Side-chain recognition between a minibinder and an Rha family regulator

The target is an Rha family transcriptional regulator from Mannheimia granulomatis, possibly a single domain of it: MHTKLIQLIHIGKEQLGMDEETYRSLLRQQFGKSSSKELKENELRQLIATLQQKGAKIRLPQMRTTLTPLQRKLWAVWKSTADEATNNALNAYVVRMGIDMRWNQLNNQQATFVLETLKQWQRRLGDKYE

The starting design is a helical minibinder of 78 residues: MSEEKIKELEERFEGMKRAIENHPEQYGSMSPEEARKWRGIYRDQYEVYREFIEKAGKSTERIDELYEELMEKLEEAQ

A model of the two together, with the target as the first chain:
């Protein structure tokens, strides 16, 4: 997500014809920073909004559409595995499996790991009920 | 390549230990049934990781220690 937002900022900068001096001044004025790579995700979204206000034709990705295919699969398997498959319960599961993150923030390696543990759990339930 | 994977597996067990240390109320409120379930889940992970390390021809001493510490922490949090 962070890299995609930086790409959108560069597209917006080009659309506005904004030179580097003006762009750097904007970053310092609004954020006290010298590069967009130093901005947190929420600050990048604020910068995009500023560029849109100035006339740039760029669109923010929807927060709900930021789920990866693996995260979507993880949620689906969670719903089929857990007795009460809530969002909070999945976040607790992820923490107990040793990853102190929300399930929708997991990278592909982390999501694959959690998904594999759920499939192992499903297999044990299946073996029980032959 | 296999040493990097082993380090990753050991870090996951370290993370499981830290989860208990950082969230003791979560574990202390577990029912006996839920506690048995999580012991089984952790044991399953340990057995898979230990087998991988053994087949890679590496020492299992670290993962064995981490598992013992994890089980002790889980029991203490009950």
């Amino acid at each position: 997500m962070h890299t995609k937002l930086i790409q959108l900022i560069h597209i917006g900068k080009e659309q506005l014809g904004m030179d580097e001096e003006t762009y750097r001044s904007l970053l310092r004025q609004q954020f006290g920073k010298s590069s967009s790579k130093e901005l947190k995700e929420n600050e990048l979204r604020q910068l995009i909004a500023t560029l849109q206000q100035k006339g740039a034709k760029i669109r923010l990705p929807q927060m709900r559409t930021t789920l990866t295919p693996l995260q979507r699969k993880l949620w689906a398997v969670w719903k089929s595995t857990a007795d009460e498959a809530t969002n909070n319960a999945l976040n607790a599961y992820v923490v107990r499996m040793g990853i102190d993150m929300r399930w929708n923030q997991l990278n592909n390696q982390q999501a694959t790991f959690v998904l594999e543990t759920l499939k192992q759990w499903q297999r044990r339930l299946g073996d029980k009920y032959e | 390549m296999s040493e990097e994977k082993i380090k990753e597996l050991e870090e996951r067990f370290e993370g499981m230990k830290r989860a208990i240390e950082n969230h003791p109320e979560q574990y202390g409120s577990m029912s006996p049934e839920e506690a048995r379930k999580w012991r089984g889940i952790y044991r399953d992970q340990y057995e898979v990781y230990r087998e991988f390390i053994e087949k890679a021809g590496k020492s299992t001493e670290r993962i064995d220690e981490l598992y013992e510490e994890l089980m002790e922490k889980l029991e203490e949090a009950q």

The site is mostly helical. It offers the aromatic rings of target Y93, F113 and W121, the nonpolar V95 and M97, and the positive charges of R96 and R124. Binder helix 1 runs past Q109, F113, M97 and V95, helix 2 meets R96, and helix 3 stretches from R96 to R124, with W38 resting against Y93, R96 and M97. Throughout, residues numbered above 78 are the target's and the rest are the binder's.

All structures and outcomes here come from computed models of the complex, not from measurement. Each round is compared with the template, the best design up to that point.

Round 1 tries M16E + Q45S. Both original residues lie against target M97, and Q45 also hydrogen-bonds to Q120. The variant underperforms badly in silico, with no reliable binding mode. A charge beside nonpolar M97 and a serine too short to reach Q120 are both plausible causes.

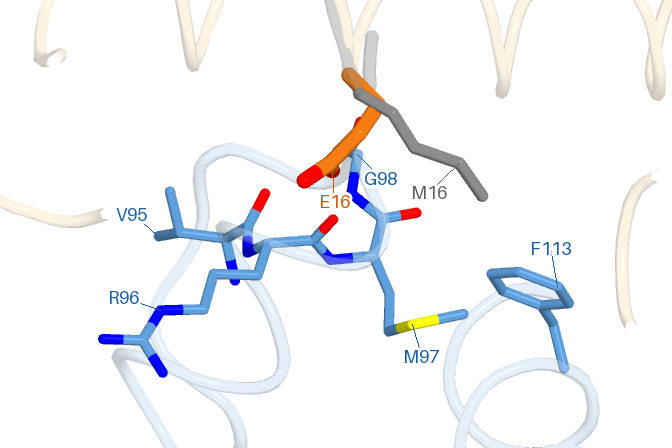
M16E on the template's pose near target V95, M97 and F113, with the old side chain gray, the new one orange and target residues blue. In every panel, a dashed line is a polar contact in that particular model; the text counts only contacts that most of the models share.

Round 2 makes the swap G40Q in helix 3, where glycine only grazes target R124. The change is computed to be favorable and enters the template. Glutamine lies against both W121 and R124, probably filling space that glycine left empty.

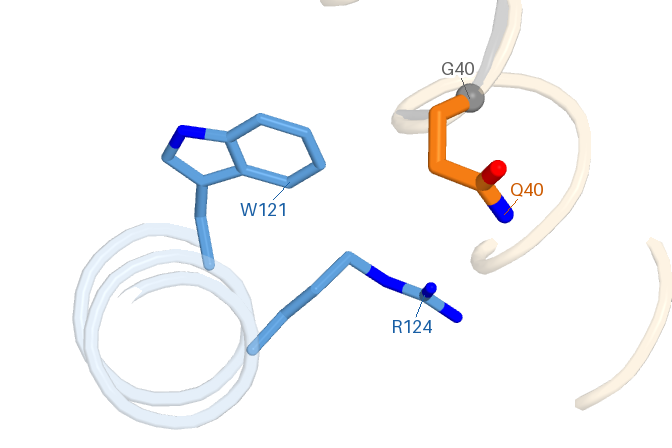
G40Q with target W121 and R124.

In round 3, M30L alters a loop residue in light contact with target R96. It is expected to reduce affinity. Leucine touches R96 just as lightly, so the contacts do not explain the loss.

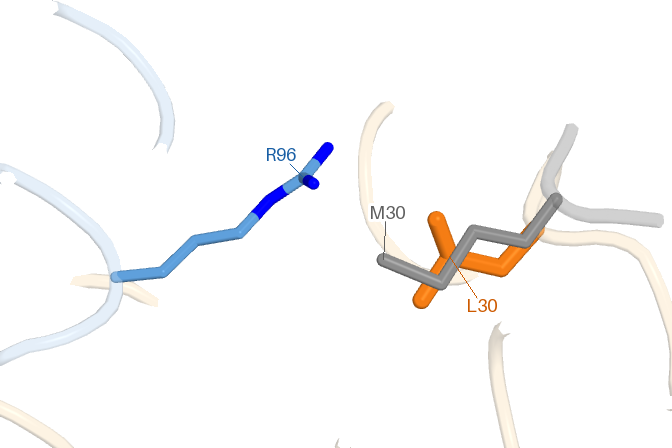
M30L beside target R96.

Round 4 combines M16V + A19P in helix 1, at residues resting on target M97 and V95 respectively. The pair is computed to be strongly unfavorable, and no convincing complex forms. Valine has less reach than methionine, and proline disrupts a helix's backbone hydrogen bonds, so either could be responsible.

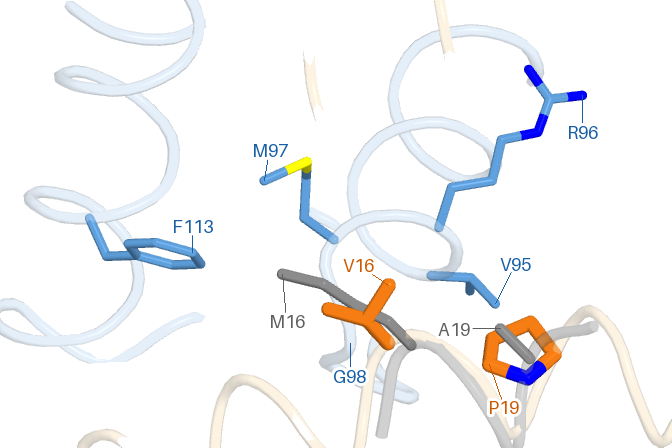
M16V + A19P on the template's pose, near target V95 and M97.

Round 5 brings E8Q + R12A + M30I. E8 hydrogen-bonds to target Q109, R12 lies against F113, and M30 brushes R96. The variant underperforms by a wide margin in silico and cannot be placed with confidence. Arginine can cover an aromatic ring as alanine cannot, though the other swaps may share the blame.

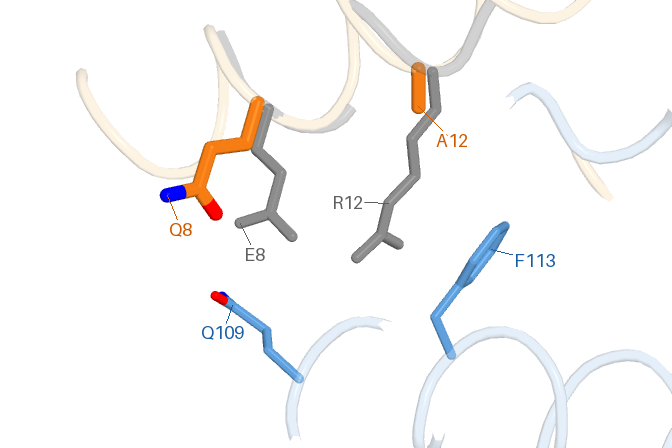
R12A + E8Q on the template's pose, with target Q109 and F113.

Round 6, R12E + Q40G, changes the residue on target F113 and the one against W121 and R124. It is expected to reduce affinity sharply, and the binding mode becomes uncertain. Since the starting design docks with glycine at 40, suspicion falls mainly on R12E, whose negative charge is poorly suited to an aromatic face.

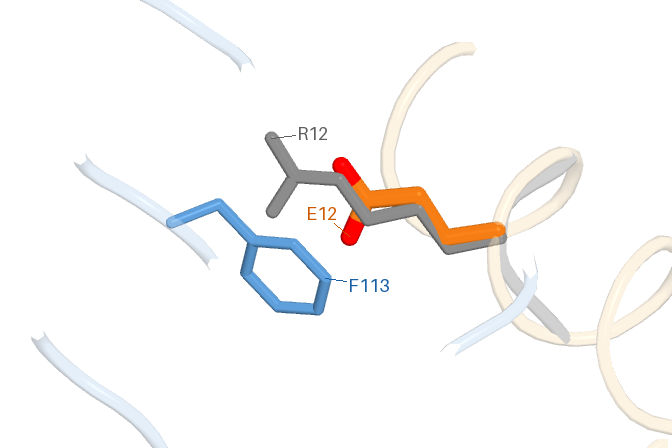
R12E on the template's pose, beside target F113.

Round 7 tests E8D + K37E + Q40M, replacing the partner of target Q109 and the lysine and glutamine that lie on W121. The set is computed to be highly unfavorable, with no dependable pose. Reversing a charge beside the tryptophan ring may be costly, but the swaps cannot be separated.

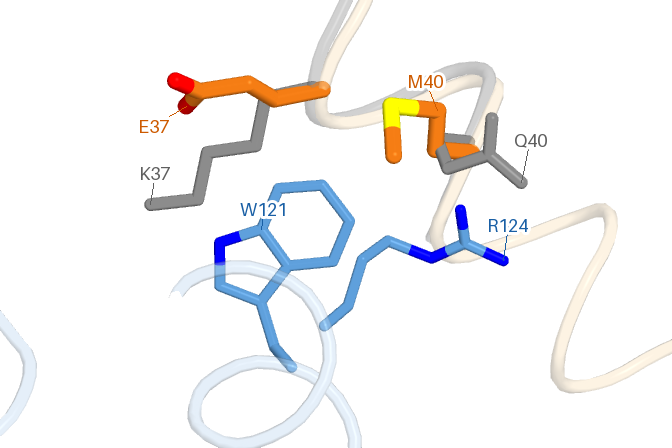
Q40M + K37E on the template's pose, with target W121 and R124.

In round 8, K37A alone shortens the lysine resting on target W121. This variant underperforms in silico. Alanine hardly reaches the ring, and binder Q40 also loses its packing there. The long, positively charged lysine seems to cover the tryptophan and help seat its neighbor.

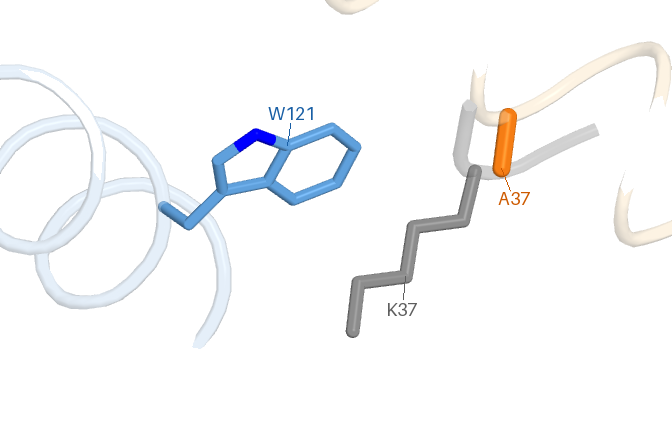
K37A beside target W121.

Round 9 introduces G15N, where helix 1 just skims target G98. The swap is computed to be neutral, and the template stays as it is. Asparagine settles against G98 and binder H23 gains contact with V95, but I41 and Q45 come away from M97. The gains and losses may cancel.

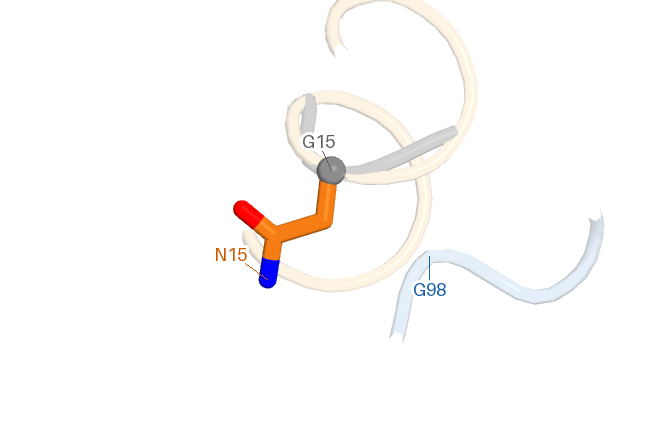
G15N beside target G98, with the earlier binder laid onto the new pose.

Round 10 applies E8R + Y27L + E34Q. E8 bonds to target Q109, Y27 lies against R96, and E34, which pairs with R96 in the starting design, now touches it only lightly. The variant greatly underperforms in silico and has no trustworthy pose. Removing both a ring and a negative charge near R96 could account for this, as could the charge reversal at 8.

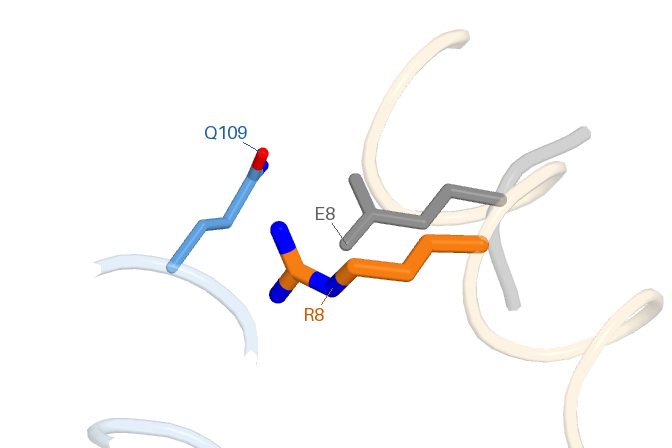
E8R on the template's pose, beside target Q109.

Round 11 pairs A19L + D44L. A19 sits against target V95, and D44 forms a salt bridge with R124. A large drop in affinity is expected, and the model finds no credible arrangement. Leucine may crowd V95 at one position and cannot balance the arginine's charge at the other.

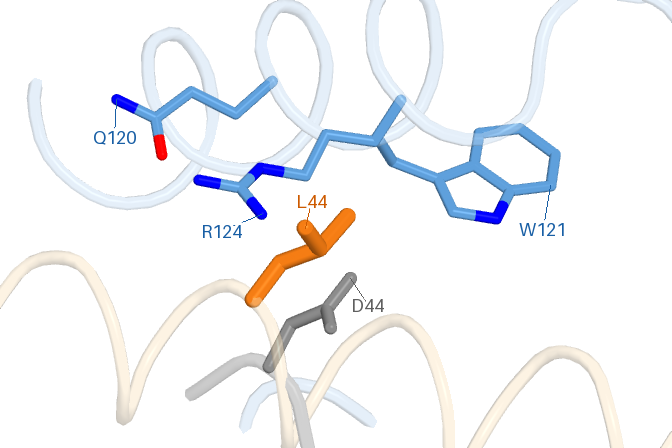
D44L with target Q120, W121 and R124.

Round 12, Y42F, removes the hydroxyl that hydrogen-bonds to the backbone of target R96. The swap is computed to be unfavorable. Phenylalanine keeps only a glancing contact with R96, which suggests that the hydrogen bond is the tyrosine's main contribution.

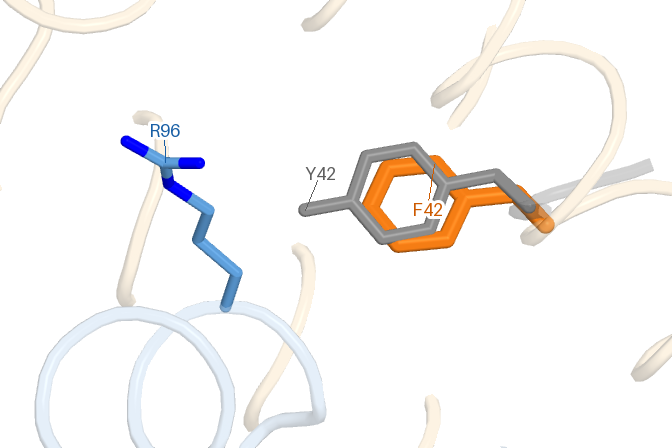
Y42F beside target R96.

Round 13 tries M16Y + Q40E + I41W. M16 contacts target M97, Q40 contacts W121 and R124, and I41 contacts M97 and W121. The combination underperforms severely in silico. Yet Y16 extends to G98, W41 extends to T117, E40 forms a salt bridge with R124, and binder H23 and Q26 gain contacts. Meanwhile, position 40 leaves W121, and Q45 loses both M97 and Q120. The larger rings may be displacing useful neighbors.

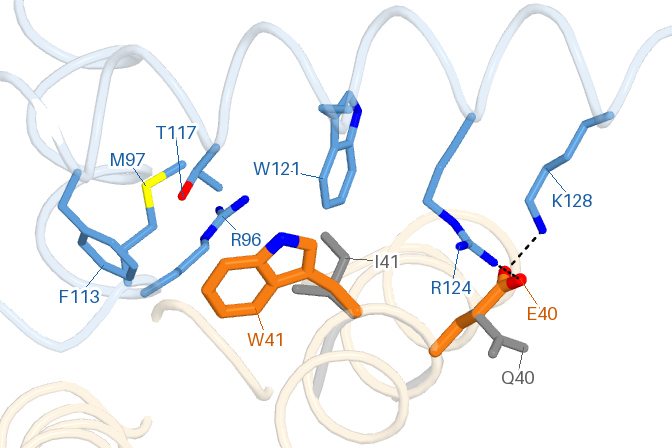
I41W + Q40E with target M97, T117, W121 and R124, the earlier binder laid onto the new pose.

Round 14 makes the swaps E8L + Q26A + Y27F. E8 holds the hydrogen bond to target Q109, Q26 grazes R96, and Y27 lies against R96. Together they are expected to enhance affinity, and all three join the template. L8 makes no lasting target contact, A26 hydrogen-bonds to R96 through its backbone, and F27 keeps a ring on that arginine. Binder H23 now meets V95 and hydrogen-bonds to D100, while I41 leaves M97. A closer fit around helix 2 may explain the gain, although no single swap can claim it. The Q109 bond is evidently dispensable here.

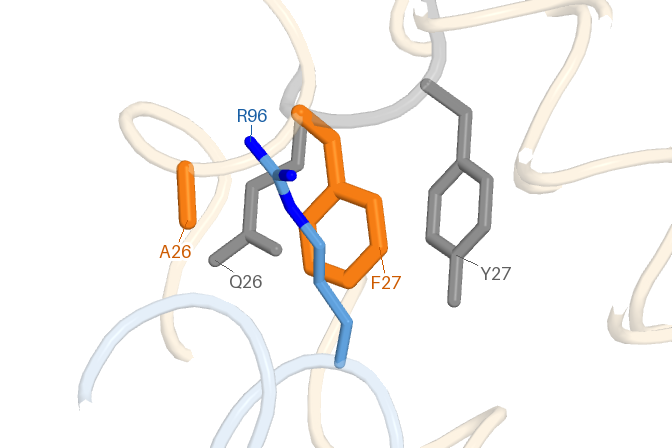
Y27F + Q26A beside target R96.

Round 15 combines G15N + E21D. G15 skims target G98, and E21 has no persistent target contact. The pair outperforms the template in silico and is carried forward. N15 rests on G98, D21 stays clear of the target, and binder Q45 trades its contacts with M97 and Q120 for a hydrogen bond to T117. Because G15N alone is neutral in round 9, the benefit may depend on D21 or on the swaps adopted since.

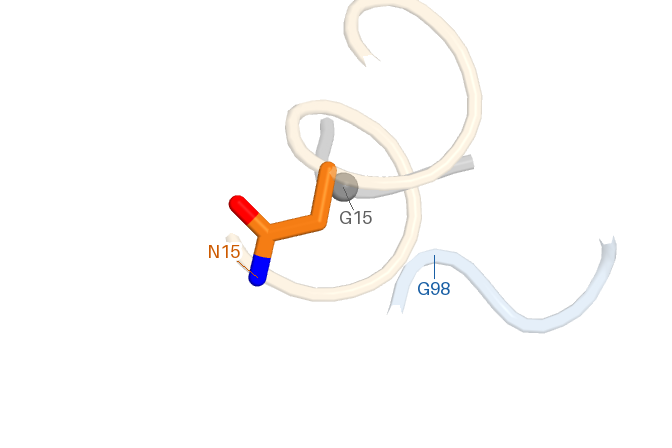
G15N beside target G98.

In round 16, V48K changes a helix 3 residue that makes no regular contact with the target. The variant performs about equally in silico and is not kept. Lysine just reaches Q120, and binder Q45 switches its hydrogen bond from T117 back to Q120, apparently an even exchange.

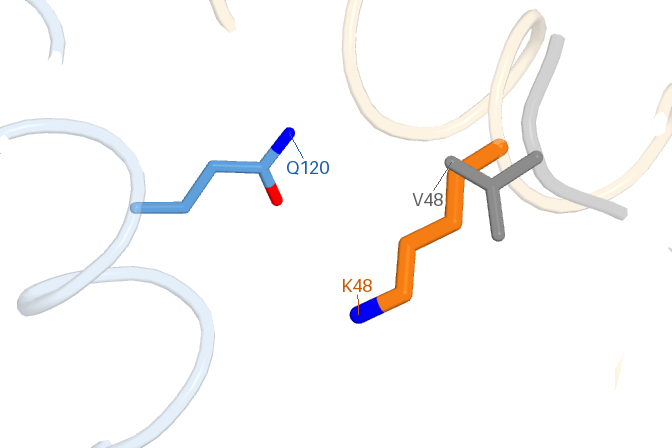
V48K beside target Q120.

Round 17, E34M, replaces the glutamate at the fringe of target R96. It is computed to be strongly unfavorable. Methionine makes no stable target contact, the binder shifts, and Q40 slips off W121. Despite its light contact, the glutamate may help orient the binder through attraction to the arginine.

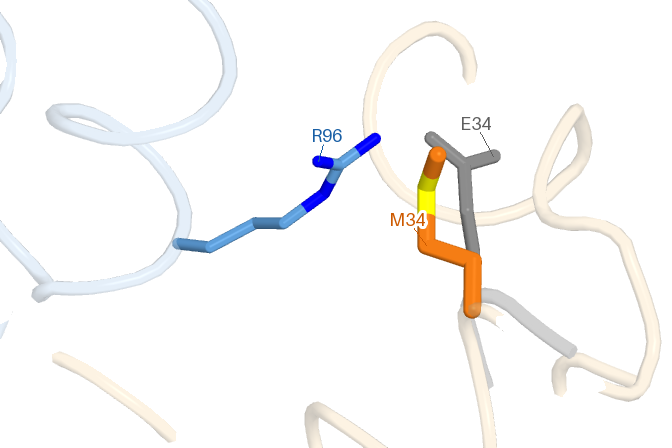
E34M near target R96.

Round 18 tests E34D + Q40D, at the glutamate near target R96 and the glutamine on W121 and R124. The pair is expected to reduce affinity. D34 loses touch with the target, D40 forms a salt bridge with R124 but leaves W121, and binder Q45 moves from T117 to Q120. Aspartate may simply be too short at either position.

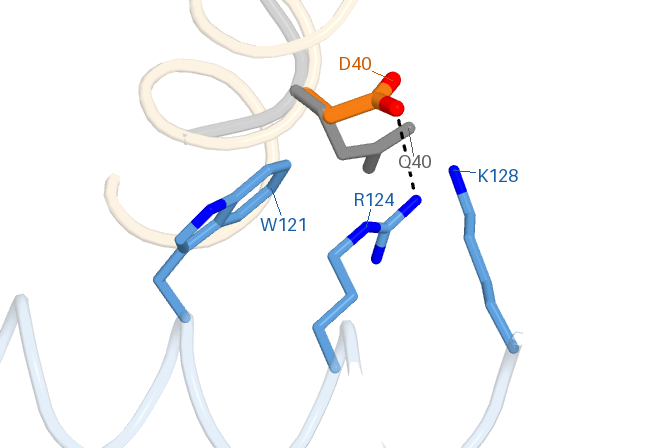
Q40D with target W121, R124 and K128.

The best design is the template from round 15, carrying E8L + G15N + E21D + Q26A + Y27F + G40Q. It far outperforms the starting design in silico, and its interface is predicted with confidence: MSEEKIKLLEERFENMKRAIDNHPEAFGSMSPEEARKWRQIYRDQYEVYREFIEKAGKSTERIDELYEELMEKLEEAQ

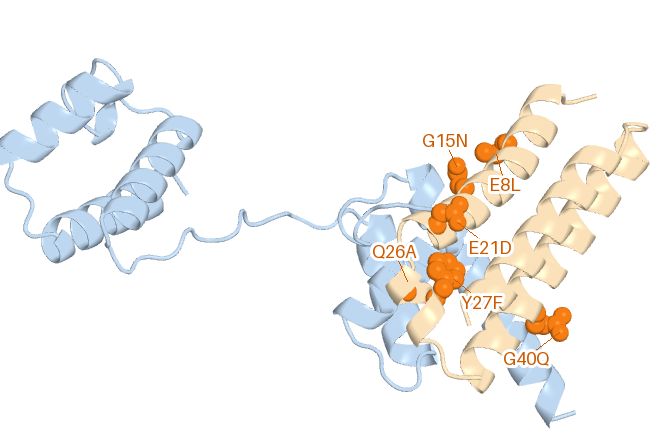
The whole final complex, with the target pale blue, the binder pale orange and the side chains that differ from the start as orange spheres.

The predictions favor a binder that surrounds target R96 with aromatic rings at 27 and 38, a tyrosine hydroxyl at 42 for its backbone, a backbone hydrogen bond from 26, methionine at 30 and a full-length glutamate at 34. Target W121 is best covered by the long side chains of K37 and Q40, together with I41, while D44 pairs with R124. Along helix 1, the favored design keeps arginine at 12 on F113, methionine at 16 on M97 and F113, and a small residue at 19 on V95, although these are tested only in combined swaps. N15 on G98, H23 on D100 and Q45 on T117 complete the interface, and position 8 need not touch the target.

The predictions argue against shortening K37, removing the hydroxyl of Y42 or removing the charge of E34. Less directly, they disfavor acidic residues against F113, M97 or W121, proline within helix 1, and bulky rings at 16 and 41. No variant that gives up packing on W121 for another salt bridge to R124 is computed to come out ahead.